User: The target is the DUF4198 domain-containing protein from Aliarcobacter butzleri.

Target sequence: MGSYNKFAKAILDVGETKDENYSKVLGDTLEIIPMENPNKLVGNGQYLTVKILFKNEPLASSKVYGSYAGFSNNGDYAFVTTTNKDGLAKIKLSHSGYWILKTDYSEAASKELEDKVNEIFYVATLTFQAQ

Starting antibody Fv, with heavy (HC) and light (LC) chains each numbered sequentially: VH: QVQLVQSGAEVKKPGSSVKVSCKASGGSFSNSVISWVRQAPGQGLEWMGRINLRLGTTNYAQKFQGRVTITADKSTSTAYMELSSLRSEDTAVYYCARGDWNIFSDFNTLDYWGQGTLVTVSS VL: DIQMTQSPSSVSASVGDRVTITCRASQGILFELAWYQQTPGKAPKLLIYAAAFLYSGVPSRFSGSGSGTDFTLTISSLQPEDFATYYCQQPLSLPLTFGPGTKVDIK

Computed backbone of the complex, before any changes:
């Protein structure tokens, strides 16, 4: 039997400065960590750096998908990028407004000696607003 | 193309049970999450419960706990909802709906809906 | 349970009007909000997920905004096919809950 695990995170601008809450590691099995406050970035081409953690370790060579509200309604993502050896990826913020990033990962989960392979699926999302 | 086709309308007496079917086509049923939502005449939408075929789990809204049973048959790609001890206030259209698995949403958002099944409970 | 409320309960409007519908959650739900359209006699249809993202095939005159507890659906220029009832829904936690609906009627 396979399993599906989703870890949703949002960076909310509540009208007060939150010095480092945006980078707080929640301890989710798969997690997207913004390395600067996305709400202070401008959607004119500024970059957001994110780190991907899987079981609290950097996850290299992982795809990060992203889109912004208004890009397309046909199911396409606006970009795909890949984490480096340190689990870091750069996201170019081409538009202001609502953004969603997604990464996923799967691993084989064998049950004993029957040569059965179940997959464990992990999905993490990060939503935020850019200026 | 995902399609959900439900069984036909039913008329039931108070105290009886009803079992509504929802046949899926055009997608992977074995990994689906199927929710059941009802709508009484002139009223809003009420989530009843779901079956997660990927995890093999069910969840029921507390209001229906003990009266609703949601099952599925993977060989026929069909989900079922059975509601027992029917009362007149159970008169509603019953929808099955699939949880969305697209790249930026989750299975708790319902992207494909069956046509609905009217269940009328009258004495 | 997370209760959802909507305002107004109904609105009369003309083709071409801008229509704004609000939804409030009883507790913070991040950006986790969906909007559905239901025309009479038909099943609901998903319009918006994650507060502001249009579902496949949805016209660009629909837009969503908000976060936390307060959310808005806007139809920028109402079309004849938009006369329907609109529901918000929180997908964050079980039980899934819907707003009571906002009916958009022809004036």
């Amino acid at each position: 039997m396979g399993s599906y695990n989703k870890f949703a995170k949002a960076i909310l601008d509540v009208g007060e400065t939150k010095d480092e809450n945006y980078s707080k590691v929640l301890g989710d099995t798969l997690e997207i960590i913004p390395m600067e406050n996305p709400n202070k970035l401008v959607g004119n081409g500024q970059y957001l750096t994110v780190k991907i953690l899987f079981k609290n370790e950097p996850l290299a060579s992982s795809k990060v998908y992203g889109s912004y509200a208004g890009f397309s309604n046909n199911g396409d993502y606006a970009f795909v990028t890949t984490t480096n050896k340190d689990g870091l990826a750069k996201i170019k913020l081409s538009h202001s407004g609502y953004w969603i990033l997604k990464t996923d990962y799967s691993e084989a989960a064998s049950k004993e000696l029957e040569d059965k392979v179940n997959e464990i699926f992990y999905v993490a999302t990060l939503t935020f607003q850019a200026q | 193309q995902v399609q959900l086709v439900q069984s036909g309308a039913e008329v039931k007496k108070p105290g009886s049970s009803v079992k509504v079917s929802c046949k899926a086509s055009g997608g992977s049923f074995s990994n689906s999450v199927i929710s059941w939502v009802r709508q009484a005449p002139g009223q809003g939408l009420e989530w009843m419960g779901r079956i997660n075929l990927r995890l093999g789990t069910t969840n029921y809204a507390q209001k229906f706990q003990g009266r609703v049973t949601i099952t599925a048959d993977k060989s026929t790609s069909t989900a079922y909802m059975e509601l027992s001890s029917l009362r007149s206030e159970d008169t509603a259209v019953y929808y099955c709906a699939r949880g969305d698995w697209n790249i930026f949403s989750d299975f708790n958002t319902l992207d494909y809906w069956g046509q609905g099944t009217l269940v009328t409970v009258s004495s | 349970d997370i209760q959802m409320t909507q305002s107004p309960s109904s609105v009369s409007a003309s083709v071409g009007d801008r229509v704004t519908i609000t939804c409030r959650a009883s507790q913070g739900i991040l950006f986790e909000l969906a909007w559905y359209q239901q025309t009479p006699g038909k099943a609901p249809k998903l319009l918006i997920y994650a507060a502001a993202f249009l579902y496949s095939g949805v016209p660009s005159r629909f837009s969503g905004s908000g976060s936390g507890t307060d959310f808005t659906l806007t139809i920028s220029s109402l079309q004849p096919e938009d006369f329907a009832t609109y529901y918000c829904q929180q997908p964050l936690s079980l039980p899934l809950t819907f707003g009571p609906g906002t009916k958009v009627d022809i004036k």

Advisor: Every structure and outcome here is a model prediction, not an experimental result.

User: In the first trial, what does HC F104Y do to the strength of the complex?

Advisor: It is predicted to weaken it. HC F104, in CDR-H3, sits against target Y65, G66, S67, Y77, I100 and K102. The tyrosine variant cannot be placed reliably; perhaps its hydroxyl fits poorly there. The starting design remains the current lead.

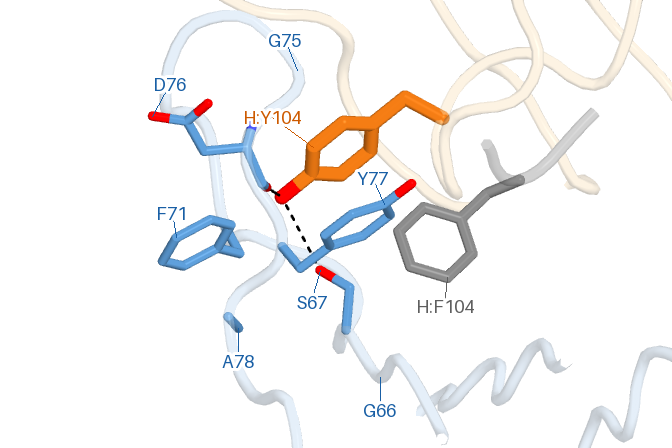
HC F104Y near target G66, S67 and Y77, with the old side chain gray, the new one orange and target residues blue. In every panel, a dashed line is a polar contact in that particular model; some don't hold up in repeat predictions, and the text doesn't count them.

User: Should LC E32Y with LC F53L bind worse than the current lead?

Advisor: Yes, far worse in the prediction. LC E32 only grazes target A8, while LC F53, in CDR-L2, covers target S67, Y68, A69, Y98, W99 and I100. Losing that broad ring may be costly, but the modelled arrangement is uncertain and neither change is isolated.

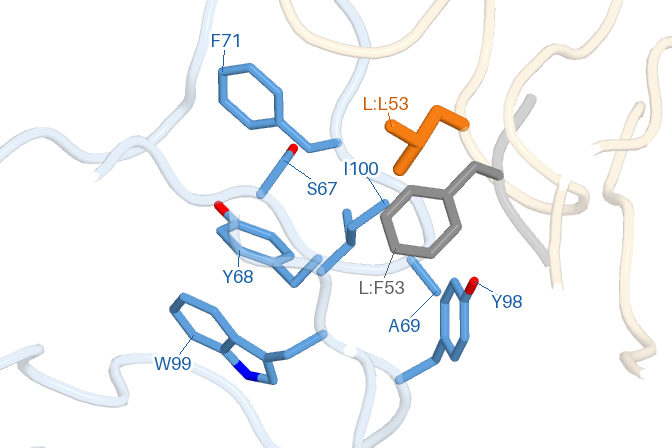
LC F53L near target Y68, Y98 and W99.

User: Is HC F104W a stronger binder?

Advisor: No, it is predicted to bind about as well. Tryptophan keeps phenylalanine's contacts and hydrogen-bonds to the target G75 backbone, while HC W101 gains target F121. These additions bring no clear benefit, so the current lead stands.

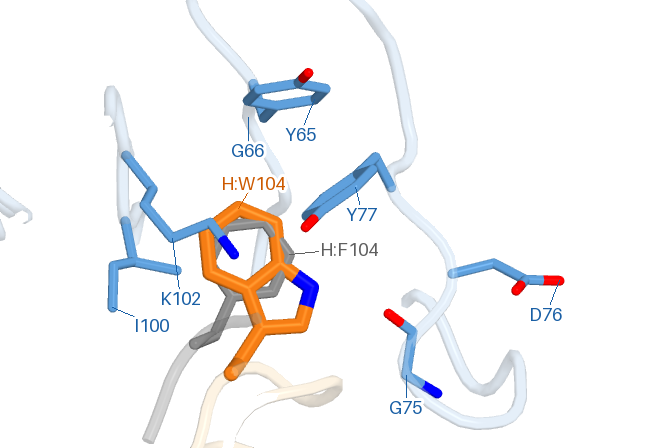
HC F104W near target Y65, G75 and Y77.

User: What do LC F31I and LC S56T together do to the complex?

Advisor: They greatly weaken predicted binding. LC F31, in CDR-L1, spans target A10, L12, Y98, T127, F128 and Q129, and LC S56 shares a backbone hydrogen bond with target N73. Both replacements branch close to the backbone and might fit badly, but no trustworthy structure emerges to separate their effects.

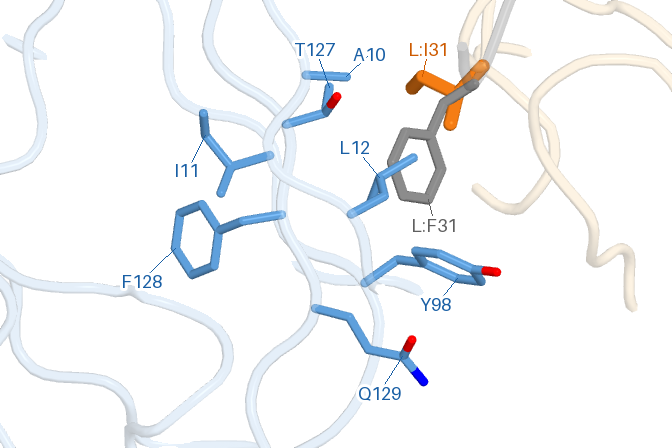
LC F31I near target L12, Y98 and F128.

User: Should HC I103W bind worse than the current lead?

Advisor: No, it is expected to bind better, and becomes the current lead. Isoleucine touches target Y77 and K102, with a backbone hydrogen bond to K102. Tryptophan keeps these, adds target I100, hydrogen-bonds to the target D76 backbone and takes over target Y65, G66 and S67 from HC F104. Its broad ring and NH donor probably suit this partly polar surface.

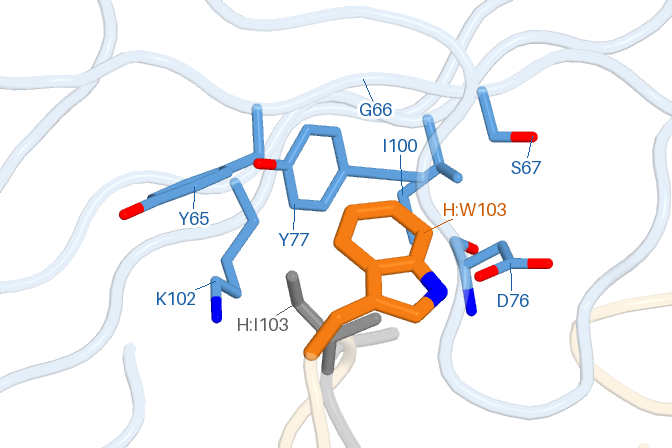
HC I103W near target Y65, D76 and Y77.

User: Is LC A52N a stronger binder?

Advisor: No, it is predicted to be much weaker. LC A52 rests against target Y98. The variant has no dependable pose, but a larger, polar amide may crowd that ring.

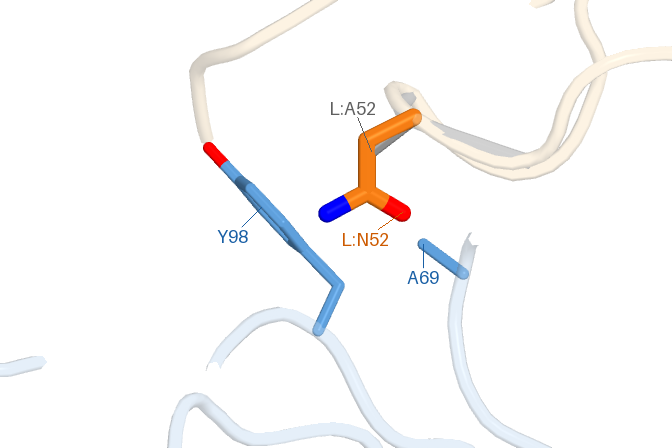
LC A52N, laid onto the earlier design's pose, near target A69 and Y98.

User: What does LC L30A do to the complex?

Advisor: It weakens it greatly in the model. LC L30 lies along target strand residues A8, K9 and A10. Alanine is probably too short to cover them, though the variant's placement is uncertain.

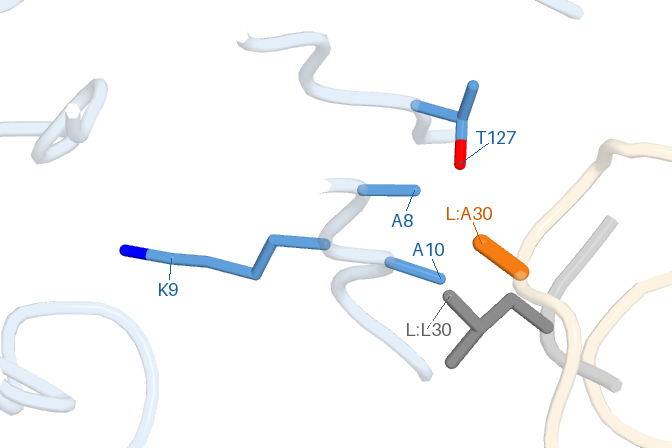
LC L30A near target A8, K9 and A10.

User: Should HC F104I with LC F31M bind worse than the current lead?

Advisor: No, the prediction is about level, so neither is kept. HC F104 here touches only target I100. Isoleucine instead reaches target Y77 and K102 and takes target Y65, G66 and S67 from HC W103. At LC 31, methionine retains only target Y98 and T127. Gains and losses may cancel.

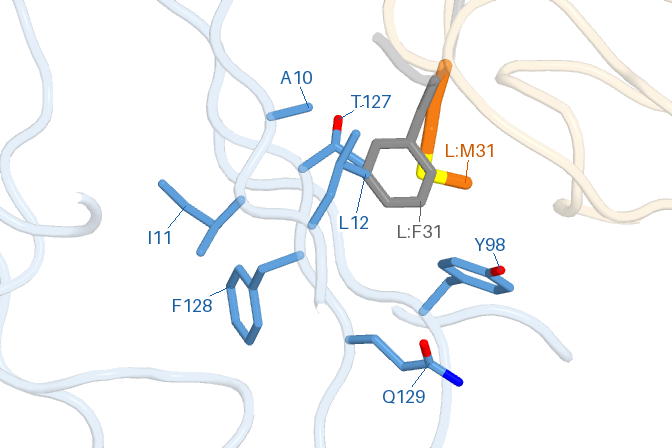
LC F31M near target Y98 and T127.

User: Is HC N52I a stronger binder?

Advisor: Yes, it is predicted to be stronger, and joins HC I103W in the current lead. Neither residue at this CDR-H2 position steadily touches the target, yet target Y65, G66 and S67 pass from HC W103 back to HC F104. The benefit may come indirectly, through loop shape.

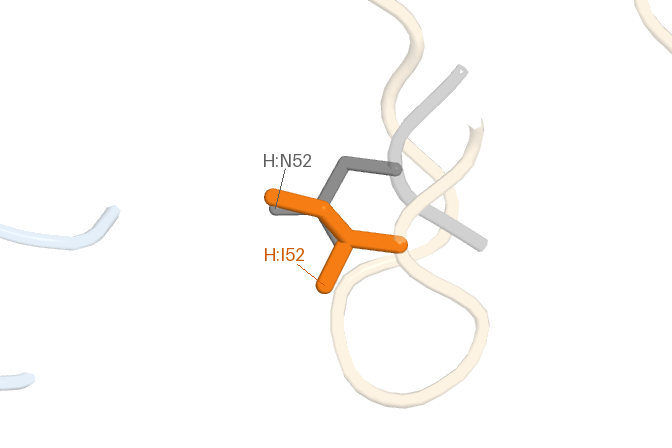
HC N52I, with no target residue close enough to draw.

User: What does HC R54M do to the complex?

Advisor: It weakens predicted binding. HC R54, in CDR-H2, leans on target F121, which methionine hardly reaches. Arginine's length and charge may suit that aromatic ring better.

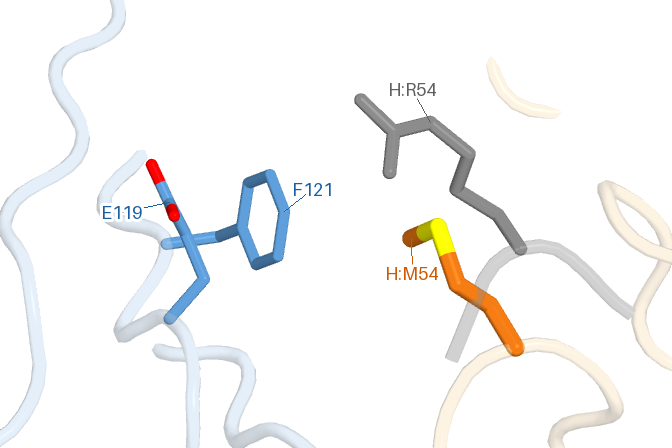
HC R54M near target E119 and F121.

User: Should LC S56K bind worse than the current lead?

Advisor: No, it is expected to bind about the same, and is not kept. Both residues touch target N74, but serine's hydrogen bond to it gives way to a backbone bond with target N73, apparently an even trade.

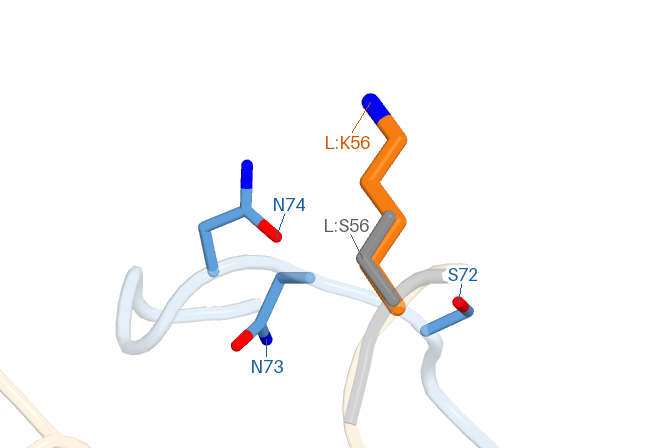
LC S56K near target N73 and N74.

User: Is HC F104L a stronger binder?

Advisor: No, predicted binding is similar, so the current lead stays. Leucine covers the same target residues and keeps a backbone hydrogen bond with target G75, losing one to target K102. LC Y55 picks up target N74. A ring seems dispensable at HC 104.

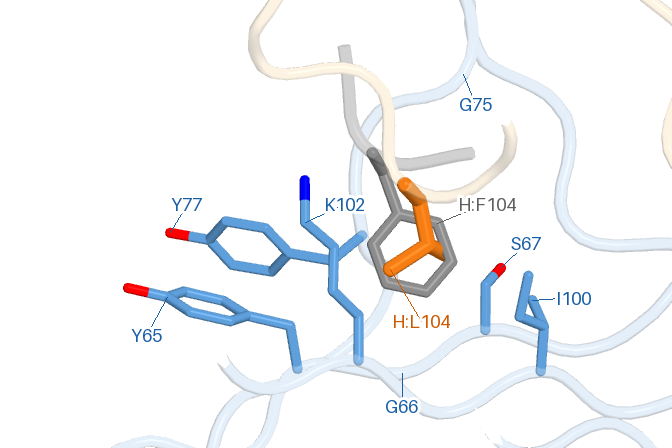
HC F104L near target Y65, Y77 and I100.

User: What do HC R54Y and LC L92I together do to the complex?

Advisor: They are predicted to weaken it. Tyrosine still contacts target F121, as arginine does, while LC 92, in CDR-L3, loses its faint touch on target A8. These small differences do not explain the drop, and neither change is isolated.

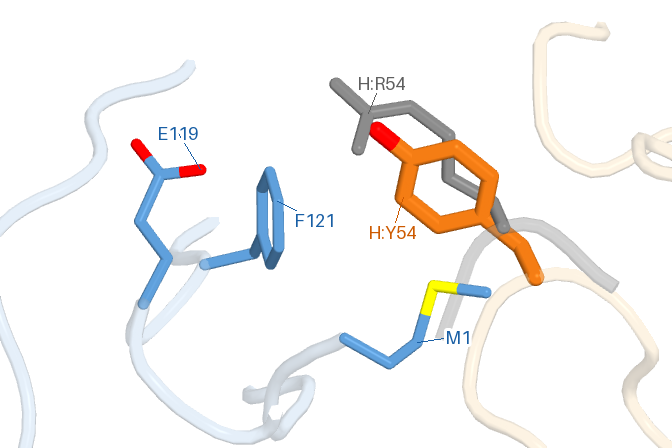
HC R54Y near target M1, E119 and F121.

User: Should HC F104V bind worse than the current lead?

Advisor: No, it comes out about equal in the model, and is not kept. Valine loses target Y65, G66 and K102 but holds target S67, Y77, I100 and the G75 backbone bond. It adds packing on target G75 and D76, and LC Y55 gains target N74, which may compensate.

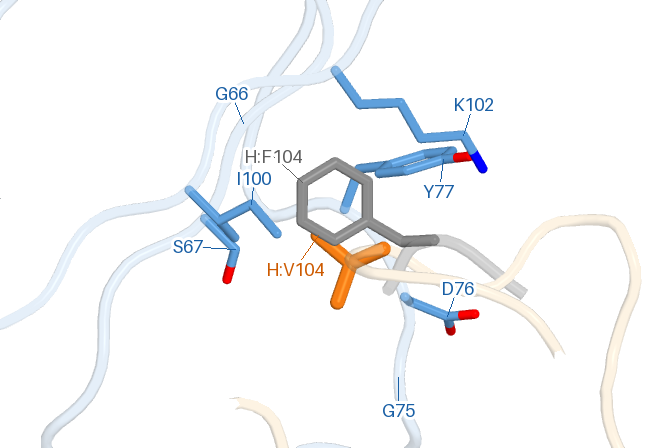
HC F104V near target G75, Y77 and I100.

User: Is LC Y49S with LC L92M a stronger binder?

Advisor: No, it is predicted to be weaker. Framework residue LC Y49 brushes target N73 and G75, whereas serine hydrogen-bonds to N73. LC 92 again loses target A8. The missing tyrosine might have supported nearby loops, but either change could be responsible.

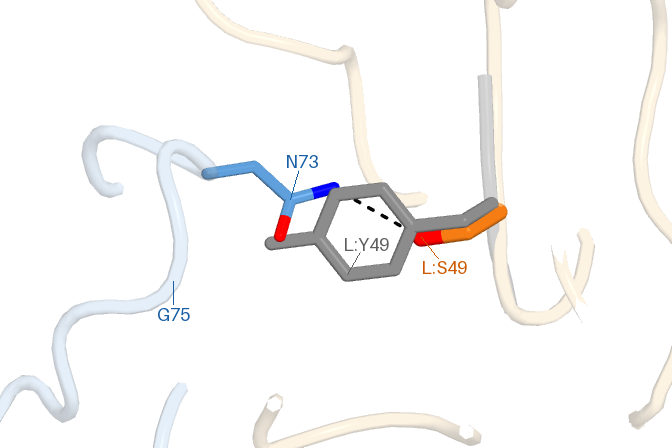
LC Y49S near target N73 and G75.

User: What do HC S105I and LC F31Y together do to the complex?

Advisor: They strengthen predicted binding, and both are kept. HC S105 just grazes target K6, whereas isoleucine makes a nonpolar contact with target I100. LC Y31 preserves all of phenylalanine's contacts and hydrogen-bonds to target Q129. Either or both could supply the gain.

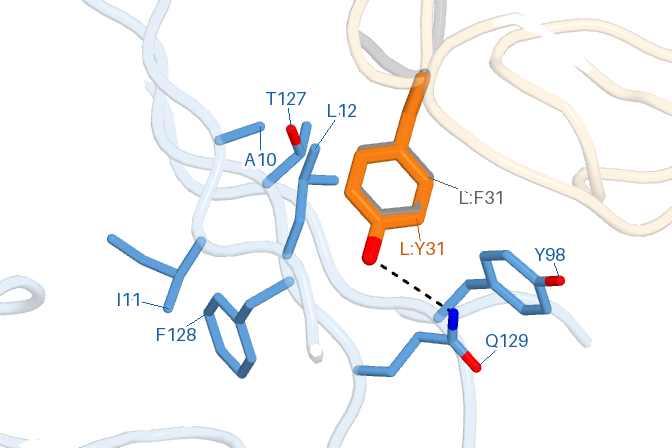
LC F31Y near target Y98, F128 and Q129.

User: Which design is best overall?

Advisor: The one carrying HC N52I, HC I103W, HC S105I and LC F31Y. It is predicted to bind far better than the start, with a confidently modelled interface.

Its sequence: VH: QVQLVQSGAEVKKPGSSVKVSCKASGGSFSNSVISWVRQAPGQGLEWMGRIILRLGTTNYAQKFQGRVTITADKSTSTAYMELSSLRSEDTAVYYCARGDWNWFIDFNTLDYWGQGTLVTVSS VL: DIQMTQSPSSVSASVGDRVTITCRASQGILYELAWYQQTPGKAPKLLIYAAAFLYSGVPSRFSGSGSGTDFTLTISSLQPEDFATYYCQQPLSLPLTFGPGTKVDIK

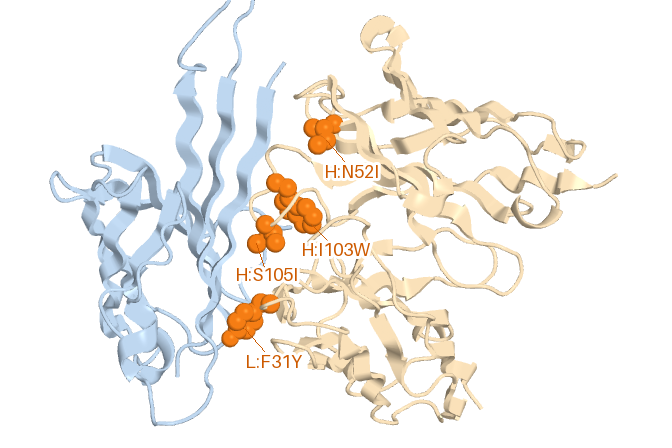
The whole final complex, target pale blue and binder pale orange, with side chains that differ from the start as orange spheres.

User: What does this target want from a binder?

Advisor: The predictions favor nonpolar coverage of its strands, supported by hydrogen bonds. In CDR-H3, they favor tryptophan at HC 103, which ends up bonding to the target N74 and G75 backbone, and a hydrophobic residue of almost any size at HC 104, against target Y77. Isoleucine suits HC 52 and possibly HC 105, and arginine suits HC 54, beside target F121.

Around target A10 and Y98, they favor leucine at LC 30, tiny alanine at LC 52 and, less certainly, rings at LC 31 and LC 53. HC L55, W101 and F107 cover target Y4, and HC D106 and LC E32 form salt bridges with target K6, though none is tested alone.

The predictions argue against tyrosine at HC 104, methionine at HC 54, alanine at LC 30 and asparagine at LC 52. The paired changes also suggest caution with isoleucine at LC 31 and with replacing LC F53 or LC L92.